# Reshaping an Antibody Fv Around a Bacillota HTH cro/C1-Type Domain

The target was an HTH cro/C1-type domain-containing protein from Bacillota; domains of this family typically bind DNA. The binder was an antibody Fv, made of a heavy-chain variable domain (VH) and a light-chain variable domain (VL). Every structure and every outcome described here came from a computer model, not from an experiment.

Target sequence: MKLDRIKLITEMARRRMTVVEMAKITGISRVTITNVRSGKSCSAAVGYAIAKALNMDPADLLETTED

Starting design, VH then VL: VH: QVQLQQSGAELMKPGASVKISCKSTGYTFTSYFMEWIKQRPGHGLEWIGEIFAKYGIINYNEKFKGKATFTADTSSNTAYMQLSSLTFEDSAVYYCARYTFKKYSWALDYWGQGTSVTVSS VL: DIVMTQSPSSLSASLGGRVTITCKASQDIYNGLGWYQHRPGKGPRLLIHYSSRLAPGIPSRFSGGGSGRDYSFNISNLEPEDIATYYCLQTMARYTFGGGTKLEIK

Predicted starting complex, target first:
């Protein structure tokens, strides 16, 4: 699963949610969250957990095929 | 007409195992998390964990790791929770509930009727 | 885990009256909570989602609000059918309920 990195970074910033805070909420390591924010793939479990912490539908957070 | 239908009440002895079912109708079973909730008299509600059949995602509350096991049968749209090594503290009403992302909900929008488990000697 | 501290644990109010129930989270939860009604002999029912949004089919005499860590839930024009236990639930991660509030009508 690959998230839209720009949307992920933007939505965390809108909420003033830091990587540290997302890690605290989700239990996902800061390293994993940083990697996902840089555009690396993650498991479905990680992707859905991030979407839940942002109150977003995972479908709205997935990398699009349009450039 | 979303409906979650749970299996019937269970009378069990300490040390046994029990399996509770939650059959879904009226929606696409594999597209939603199924949540499991414990209601022990005098102790309120407690989240046991969840299963998302589409991707095989299973999350347990740490308190219930080793106690609860989730499975799903996508051909019958049925989620299962097995409780192992039953003790008197496992006597409770157990609910399944659907979690939804849709329409900005992020909530447990439909609940089963509950399954009473009684553990006694 | 995020601890949800719900107050009061019980309350009694008159028909037609108004009550307020609060939940305080141990950390910011970004409106990621709902309020649920549990009547004796029935399964729980979703009343409010995303802290303030009415669930489909729920009367507007139920309302919710708050932000950050501090959330509230209100029932106005109390009716006999409102006799129940009410719970907040955070759904950010590793979901946790408030301790519940048992409402009685005097």

Residues are numbered sequentially along each chain, not by an antibody numbering scheme.

In the starting model, the Fv sat on a helical face of the target and the loop beside it. VH covered target Tyr48 and Lys52: Phe33, Phe52, Tyr55 and Phe101 lay against Tyr48, while Glu50 formed a salt bridge with Lys52. VH Trp106 reached target Asn55 and Met56. VL took the neighboring patch, with Tyr30 among target Arg15, Met17, Glu21 and Ile25, Met92 and Ala93 against Ile25, and Tyr95 hydrogen-bonded to Lys52. This design was the first baseline. Each candidate below was built from the baseline of its moment and compared with it.

## 1. Y30T in VL

This candidate carried one change, Y30T in CDR-L1. Its predicted affinity was far lower, so the baseline stayed. VL Tyr30 had packed against target Arg15, Met17 and Ile25, hydrogen-bonded to Glu21, and used its backbone to hydrogen-bond to Asn55. With threonine, the model could not place the binder reliably. Threonine is much smaller and has no ring, so it probably could not fill the same space.

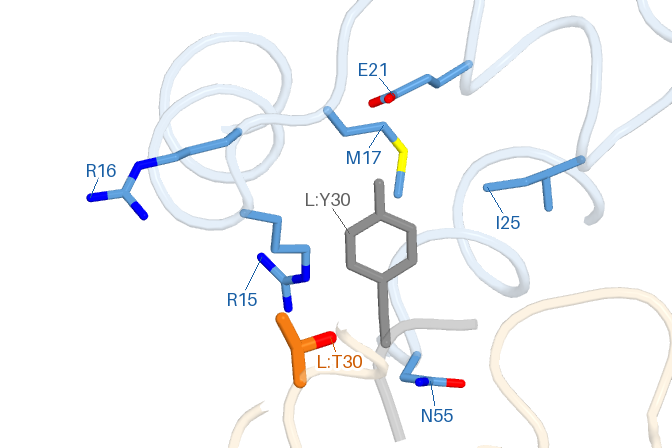
This close-up shows VL Y30T near target Arg15, Met17, Glu21, Ile25 and Asn55, with the old side chain gray, the new one orange and the target's residues blue. Only one of the repeated predictions is pictured each time, with dashes for its possible hydrogen bonds; a bond that most other predictions lack is treated as absent in the text.

## 2. F33I/F101I in VH with I29W in VL

Three changes came together here: F33I in CDR-H1, F101I in CDR-H3 and I29W in CDR-L1. The candidate underperformed the baseline in silico by a wide margin and was dropped. VH Phe33 had packed on target Tyr48 and Lys52, and VH Phe101 on those two plus Asp57 and Pro58; VL Ile29 had only grazed Asn55. No trustworthy pose emerged for the variant. Losing two aromatic rings at once may have hurt, but the trio cannot be separated.

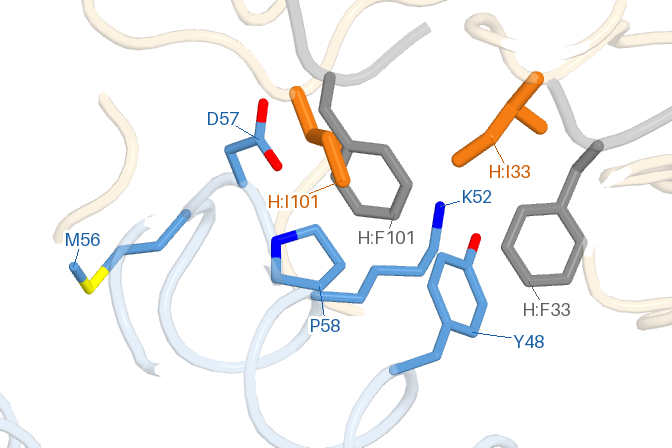
This close-up shows VH F33I and F101I near target Tyr48, Lys52, Met56, Asp57 and Pro58.

## 3. Y99E/F101L in VH with Y50R in VL

This candidate combined Y99E and F101L, both in CDR-H3, with Y50R in CDR-L2. Computed binding went down sharply, and the baseline was kept. VH Tyr99 had rested on target Lys52, VH Phe101 on Tyr48, Lys52, Asp57 and Pro58, and VL Tyr50 on Asn55. The model gave no dependable arrangement for the replacements. A glutamate near Lys52 looks reasonable on charge alone, so the old contacts do not explain the size of the drop, nor which change caused it.

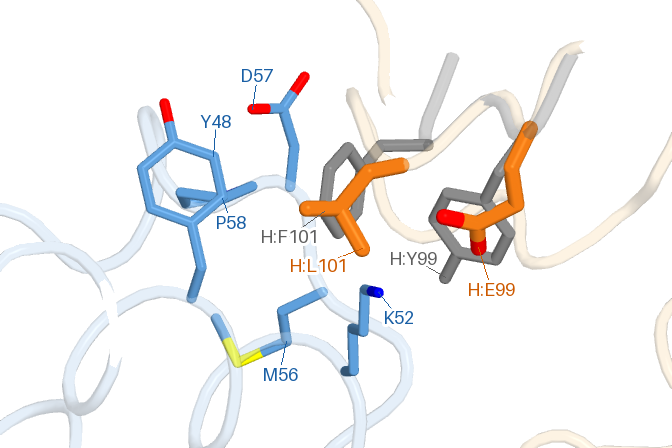
This close-up shows VH Y99E and F101L near target Tyr48, Lys52, Asp57 and Pro58, with the variant laid onto the earlier design's pose.

## 4. Y55F in VH with Y95F in VL

Two tyrosines became phenylalanines, Y55F in CDR-H2 and Y95F in CDR-L3. Predicted affinity was far lower, and the baseline did not move. VH Tyr55 had packed on target Ala44 and Tyr48, while VL Tyr95 had hydrogen-bonded to Lys52. The variant's pose was too uncertain to read. Phenylalanine lacks the hydroxyl group, so the hydrogen bond to Lys52 was probably lost, although the effect of each change remains unknown.

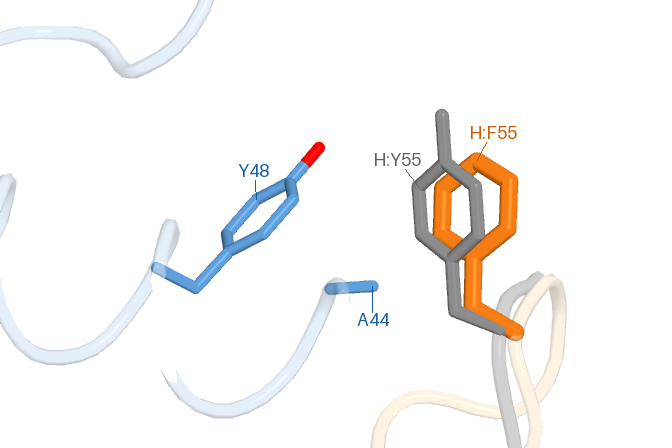
This close-up shows VH Y55F near target Ala44 and Tyr48, with the variant laid onto the earlier design's pose.

## 5. F52L/W106Q in VH with Y95E in VL

This candidate joined F52L in CDR-H2, W106Q in CDR-H3 and Y95E in CDR-L3. It outperformed the baseline in silico and became the new baseline. VH Leu52 still packed on target Tyr48. VH Gln106 kept its contact with Asn55 and replaced packing on Met56 with a side-chain hydrogen bond to that residue's backbone. VL Glu95 turned the old hydrogen bond to Lys52 into a salt bridge. Elsewhere, VH Tyr55 gained contact with Met1 and the backbone of VH Phe101 paired with that of Asp57, while VL Tyr30 lost its backbone bond to Asn55 and VL Arg94 its bonds to the backbone of Ile25 and Thr26. The opposite charges of Glu95 and Lys52 offer a likely reason, but the three changes share the credit.

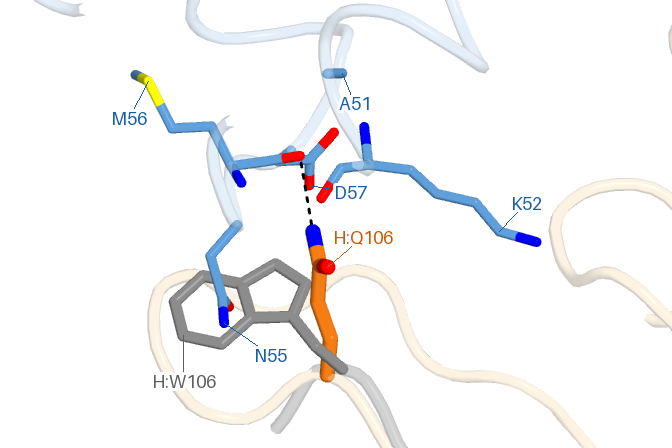
This close-up shows VH W106Q near target Ala51, Lys52, Asn55, Met56 and Asp57.

## 6. E50Y/Y104T in VH with E95I in VL

Here E50Y in CDR-H2 and Y104T in CDR-H3 were paired with E95I in CDR-L3. Computed binding went down, and the baseline was retained. VH Glu50 and VL Glu95 had both formed salt bridges with target Lys52; VH Tyr50 merely packed on it, and VL Ile95 held no lasting contact. VH Tyr104 had hydrogen-bonded to Arg15 and paired backbones with Asn55, and Thr104 kept neither. The pose shifted, and VH Glu35 picked up a salt bridge with Lys52. That probably did not make up for removing two negative charges beside the lysine, though the changes were not tested apart.

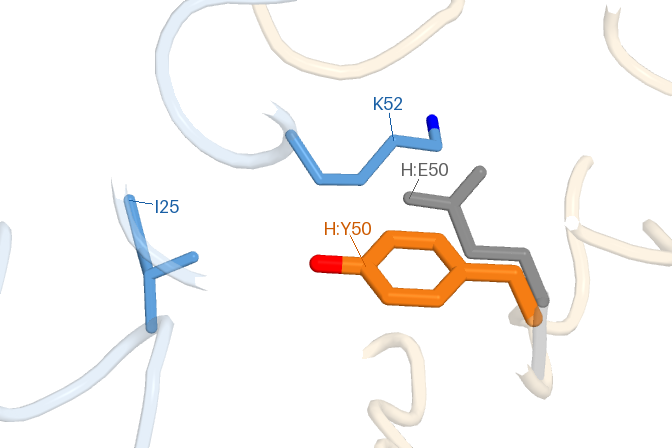
This close-up shows VH E50Y near target Ile25 and Lys52, with the old binder laid onto the new pose.

## 7. F33I in VH

The only change was F33I in CDR-H1. Predicted affinity was lower than the baseline's, so the baseline carried on. VH Phe33 had packed on target Tyr48, whereas Ile33 made no lasting contact with the target. VH Tyr55 also let go of Met1. The likeliest reason is the loss of a flat aromatic side chain next to the target's own tyrosine.

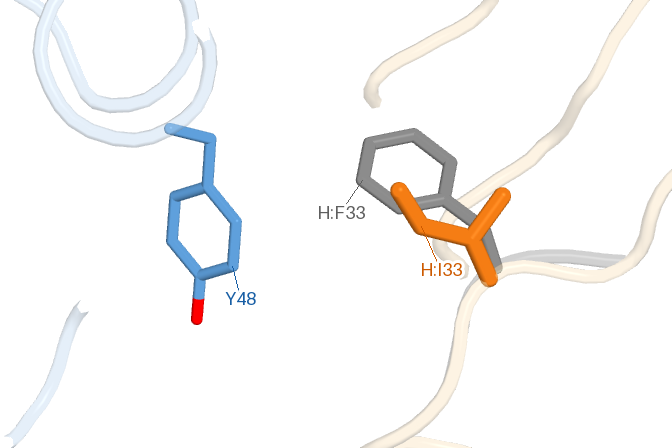
This close-up shows VH F33I near target Tyr48.

## 8. Y99D in VH

One change was made, Y99D in CDR-H3. The candidate fell far short of the baseline in silico and was set aside. VH Tyr99 had packed on target Lys52; with aspartate, the modelled complex lost its well-defined pose. Opposite charges should attract, so simple electrostatics does not account for this result. Aspartate is also much smaller than tyrosine, and the lost bulk may have mattered more.

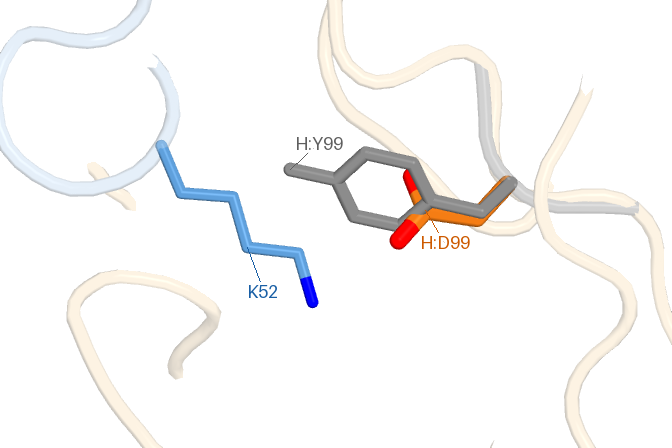
This close-up shows VH Y99D near target Lys52, with the variant laid onto the earlier design's pose.

## 9. F33L/Y104I in VH with N31W in VL

This candidate brought together F33L in CDR-H1, Y104I in CDR-H3 and N31W in CDR-L1. Computed binding dropped heavily, leaving the baseline in place. VH Phe33 had packed on target Tyr48, VH Tyr104 had hydrogen-bonded to Arg15 and paired backbones with Asn55, and VL Asn31 had only brushed Asn55. The variant's placement was unreliable. Isoleucine's side chain cannot hydrogen-bond to Arg15, a plausible part of the loss, but no single change can be blamed.

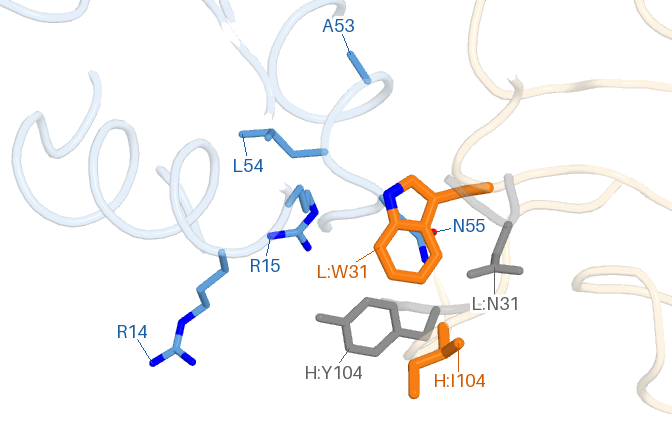
This close-up shows VH Y104I and VL N31W near target Arg14, Arg15, Ala53, Leu54 and Asn55.

## 10. E50K in VH with A93D in VL

The two changes were E50K in CDR-H2 and A93D in CDR-L3. Predicted affinity was far lower, and the baseline stood. VH Glu50 had held target Lys52 in a salt bridge, and VL Ala93 had packed on Ile25. The model no longer found a convincing pose. Lysine opposite lysine swaps attraction for repulsion, which probably contributed; the share owed to Asp93 is unknown.

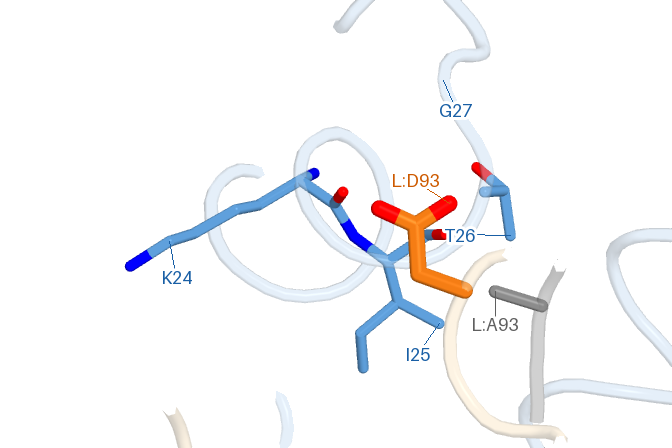
This close-up shows VL A93D near target Lys24, Ile25, Thr26 and Gly27, with the variant laid onto the earlier design's pose.

## 11. M92L in VL

This candidate had one change, M92L in CDR-L3. Predicted affinity was essentially unchanged, so the baseline was not replaced. VL Leu92 packed on target Ile25 and Ala53, just as Met92 had. Nearby, VL Gln27 lost its contact with Lys24, and VL Tyr30 its contact with Ile25. One greasy side chain had replaced another of similar size, which fits the flat result.

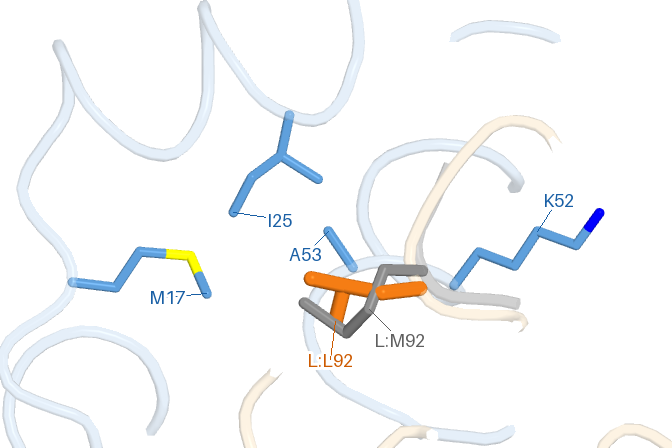
This close-up shows VL M92L near target Met17, Ile25, Lys52 and Ala53.

## 12. L52W/F101A in VH with Y50I in VL

Three changes were combined: L52W in CDR-H2, F101A in CDR-H3 and Y50I in CDR-L2. The candidate underperformed in silico, and the baseline remained. The binder settled in a different pose. VH Trp52 left target Tyr48 for Arg15 and Asn55. VH Ala101 gave up Tyr48, Lys52, Asp57 and Pro58, touching Glu11 and bonding to Lys7 through its backbone instead. VL Ile50 lost Asn55. Alanine is far smaller than phenylalanine, so an anchor may have gone, but the changes cannot be ranked.

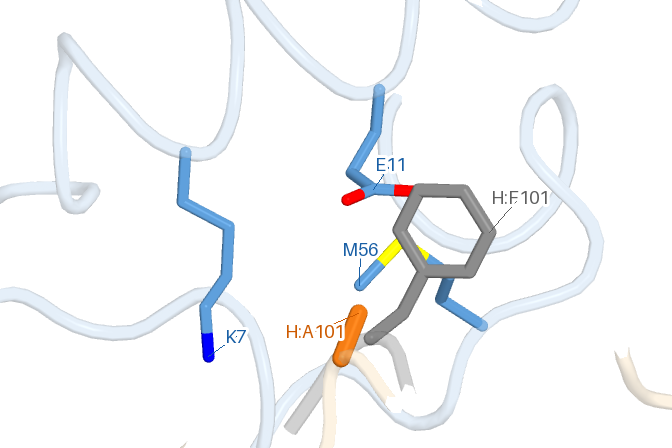
This close-up shows VH F101A near target Lys7, Glu11 and Met56, with the old binder laid onto the new pose.

## 13. M92I in VL

A single change, M92I, was made in CDR-L3. Computed binding went up, and this candidate became the baseline. VL Ile92 kept its packing on target Ile25 but gave up Ala53, while the backbone of VL Tyr30 regained a hydrogen bond to Asn55. Isoleucine suits a greasy neighbor such as Ile25, but so would methionine, so the contacts only partly explain the gain.

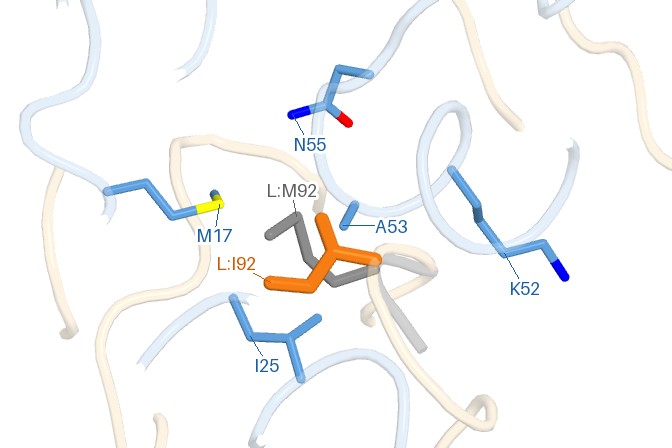
This close-up shows VL M92I near target Met17, Ile25, Lys52, Ala53 and Asn55.

## 14. Y30Q in VL

The change was Y30Q in CDR-L1, on its own. Predicted affinity was far lower, and the baseline was kept. VL Tyr30 had packed on target Arg15, Met17, Glu21 and Ile25, with hydrogen bonds to Glu21 and, through its backbone, to Asn55. VL Gln30 kept only the Arg15 contact and the backbone bond, and VL Gln27 lost Lys24. Glutamine is polar but has no ring, so it probably could not replace the broad packing.

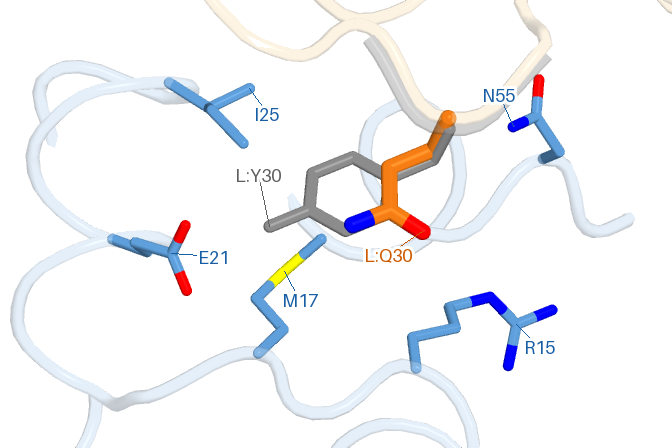
This close-up shows VL Y30Q near target Arg15, Met17, Glu21, Ile25 and Asn55.

## 15. K103F in VH with I29L/I92V in VL

This candidate carried K103F in CDR-H3, I29L in CDR-L1 and I92V in CDR-L3. It scored below the baseline in predicted affinity and was not carried forward. VH Phe103 gained packing on target Met56, and VL Val92 stayed on Ile25, while VL Leu29 made no lasting contact. VH Phe101 also gained Lys52. Against that, VL Glu95 lost its salt bridge with Lys52, and VL Tyr30 its backbone bond to Asn55. The missing charge pairing is a plausible reason, though not one that can be tied to a particular change.

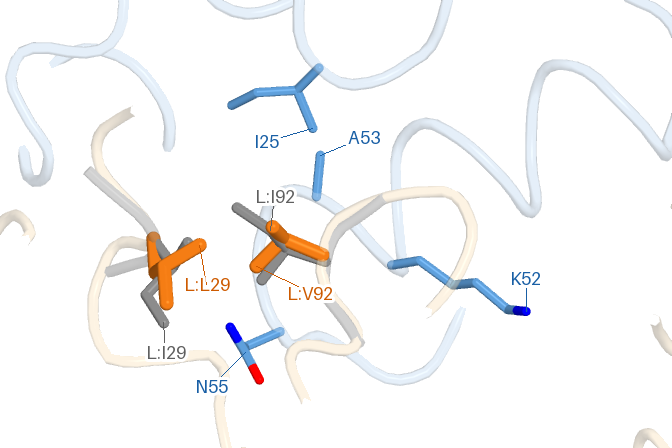
This close-up shows VL I29L and I92V near target Ile25, Lys52, Ala53 and Asn55.

## 16. Y30L in VL

Here Y30L in CDR-L1 was the sole change. Computed binding went down, and the baseline held. VL Leu30 made only slight contact with target Arg15, Met17, Ala53 and Asn55, and both hydrogen bonds of Tyr30 were gone. Leucine is greasy but lacks both the ring and the hydroxyl, which probably left this mixed patch poorly served.

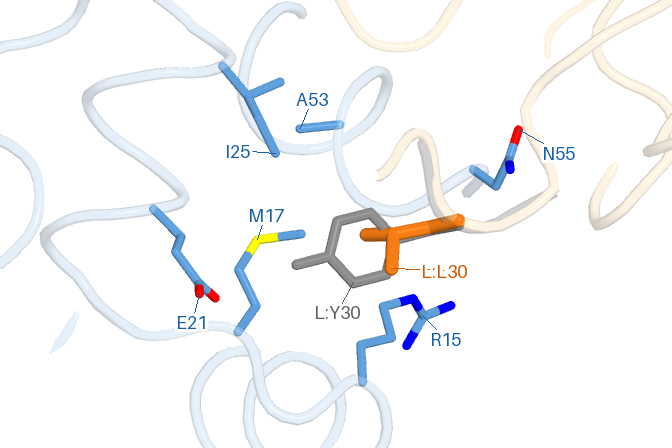
This close-up shows VL Y30L near target Arg15, Met17, Glu21, Ile25, Ala53 and Asn55.

## 17. Y99R/T100N in VH

Two neighboring changes, Y99R and T100N, were made in CDR-H3. The candidate outperformed the baseline in silico and replaced it. VH Arg99 still packed on target Lys52 despite their like charges, and VH residue 100 had no lasting target contact before or after. Around Lys52, VH Gln106 and VL Glu95 added packing, and the backbone of VL Ala93 added a hydrogen bond; VL Tyr30 lost its backbone bond to Asn55. Arginine's long side chain may have kept the packing that mattered, but the changes were not separated, and the like charges leave the gain partly unexplained.

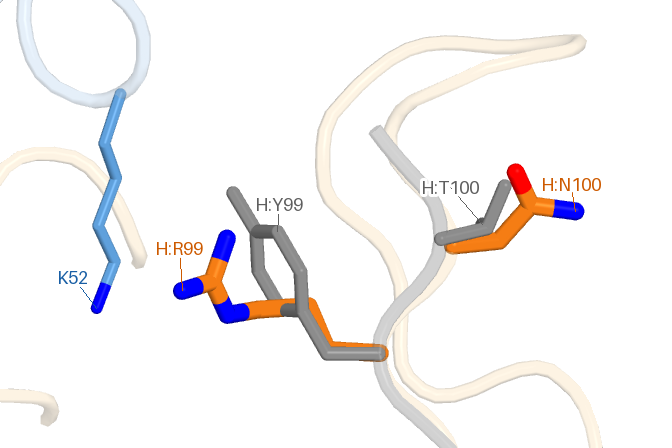
This close-up shows VH Y99R and T100N near target Lys52.

## The best design

The last candidate was the best overall, with a predicted affinity far higher than the starting design's. It differed from the start by F52L/Y99R/T100N/W106Q in VH and M92I/Y95E in VL.

Final design, VH then VL: VH: QVQLQQSGAELMKPGASVKISCKSTGYTFTSYFMEWIKQRPGHGLEWIGEILAKYGIINYNEKFKGKATFTADTSSNTAYMQLSSLTFEDSAVYYCARRNFKKYSQALDYWGQGTSVTVSS VL: DIVMTQSPSSLSASLGGRVTITCKASQDIYNGLGWYQHRPGKGPRLLIHYSSRLAPGIPSRFSGGGSGRDYSFNISNLEPEDIATYYCLQTIARETFGGGTKLEIK

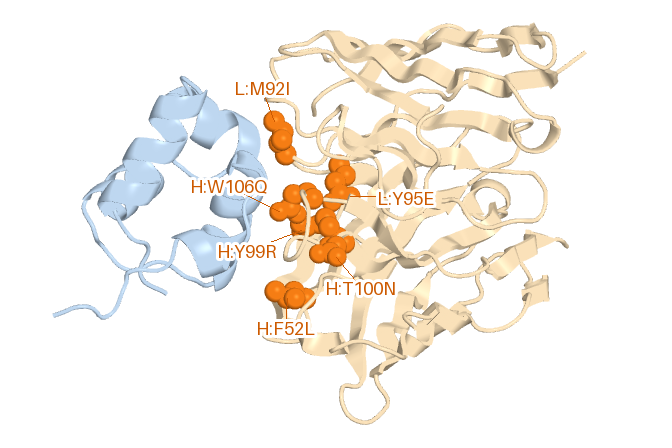
This view shows the whole final complex, with the target pale blue, the binder pale orange and the side chains that differ from the start as orange spheres.

## What this target wants from a binder

The predictions favor a tyrosine at VL 30 most clearly. Threonine, glutamine and leucine each lowered computed binding there as lone changes, so neither polarity nor greasiness alone was enough beside target Arg15, Met17, Glu21 and Ile25.

Against target Tyr48, they favor an aromatic at VH 33: isoleucine lost ground by itself, and candidates with isoleucine or leucine among other changes also fell. Phenylalanine at VH 101 looks worth keeping too, as isoleucine, leucine and alanine all appeared in losing combinations, though never alone. Leucine at VH 52 was compatible with a gain.

Target Lys52 appears to want negative charge from VH 50 and VL 95. Glutamate held salt bridges from both, and combinations that removed either one fell. Charge was not a rule for every position, however. At VH 99, aspartate failed alone and glutamate failed in company, whereas arginine came with a gain alongside T100N. There, a long side chain that can lie along the lysine seems a better guess than an acid.

Near target Ile25, VL 92 favors a greasy side chain. Isoleucine beat methionine directly, while leucine merely matched it. At VH 106, glutamine, which can both pack and hydrogen-bond around target Asn55 and Met56, was part of a successful combination.

The predictions advise against trimming VL Tyr30 or VH Phe33, placing an acid at VH 99, or putting a positive charge at VH 50. Tyrosines at VH 55, VH 104 and VL 50 deserve caution as well, since they were replaced only in combinations that lost.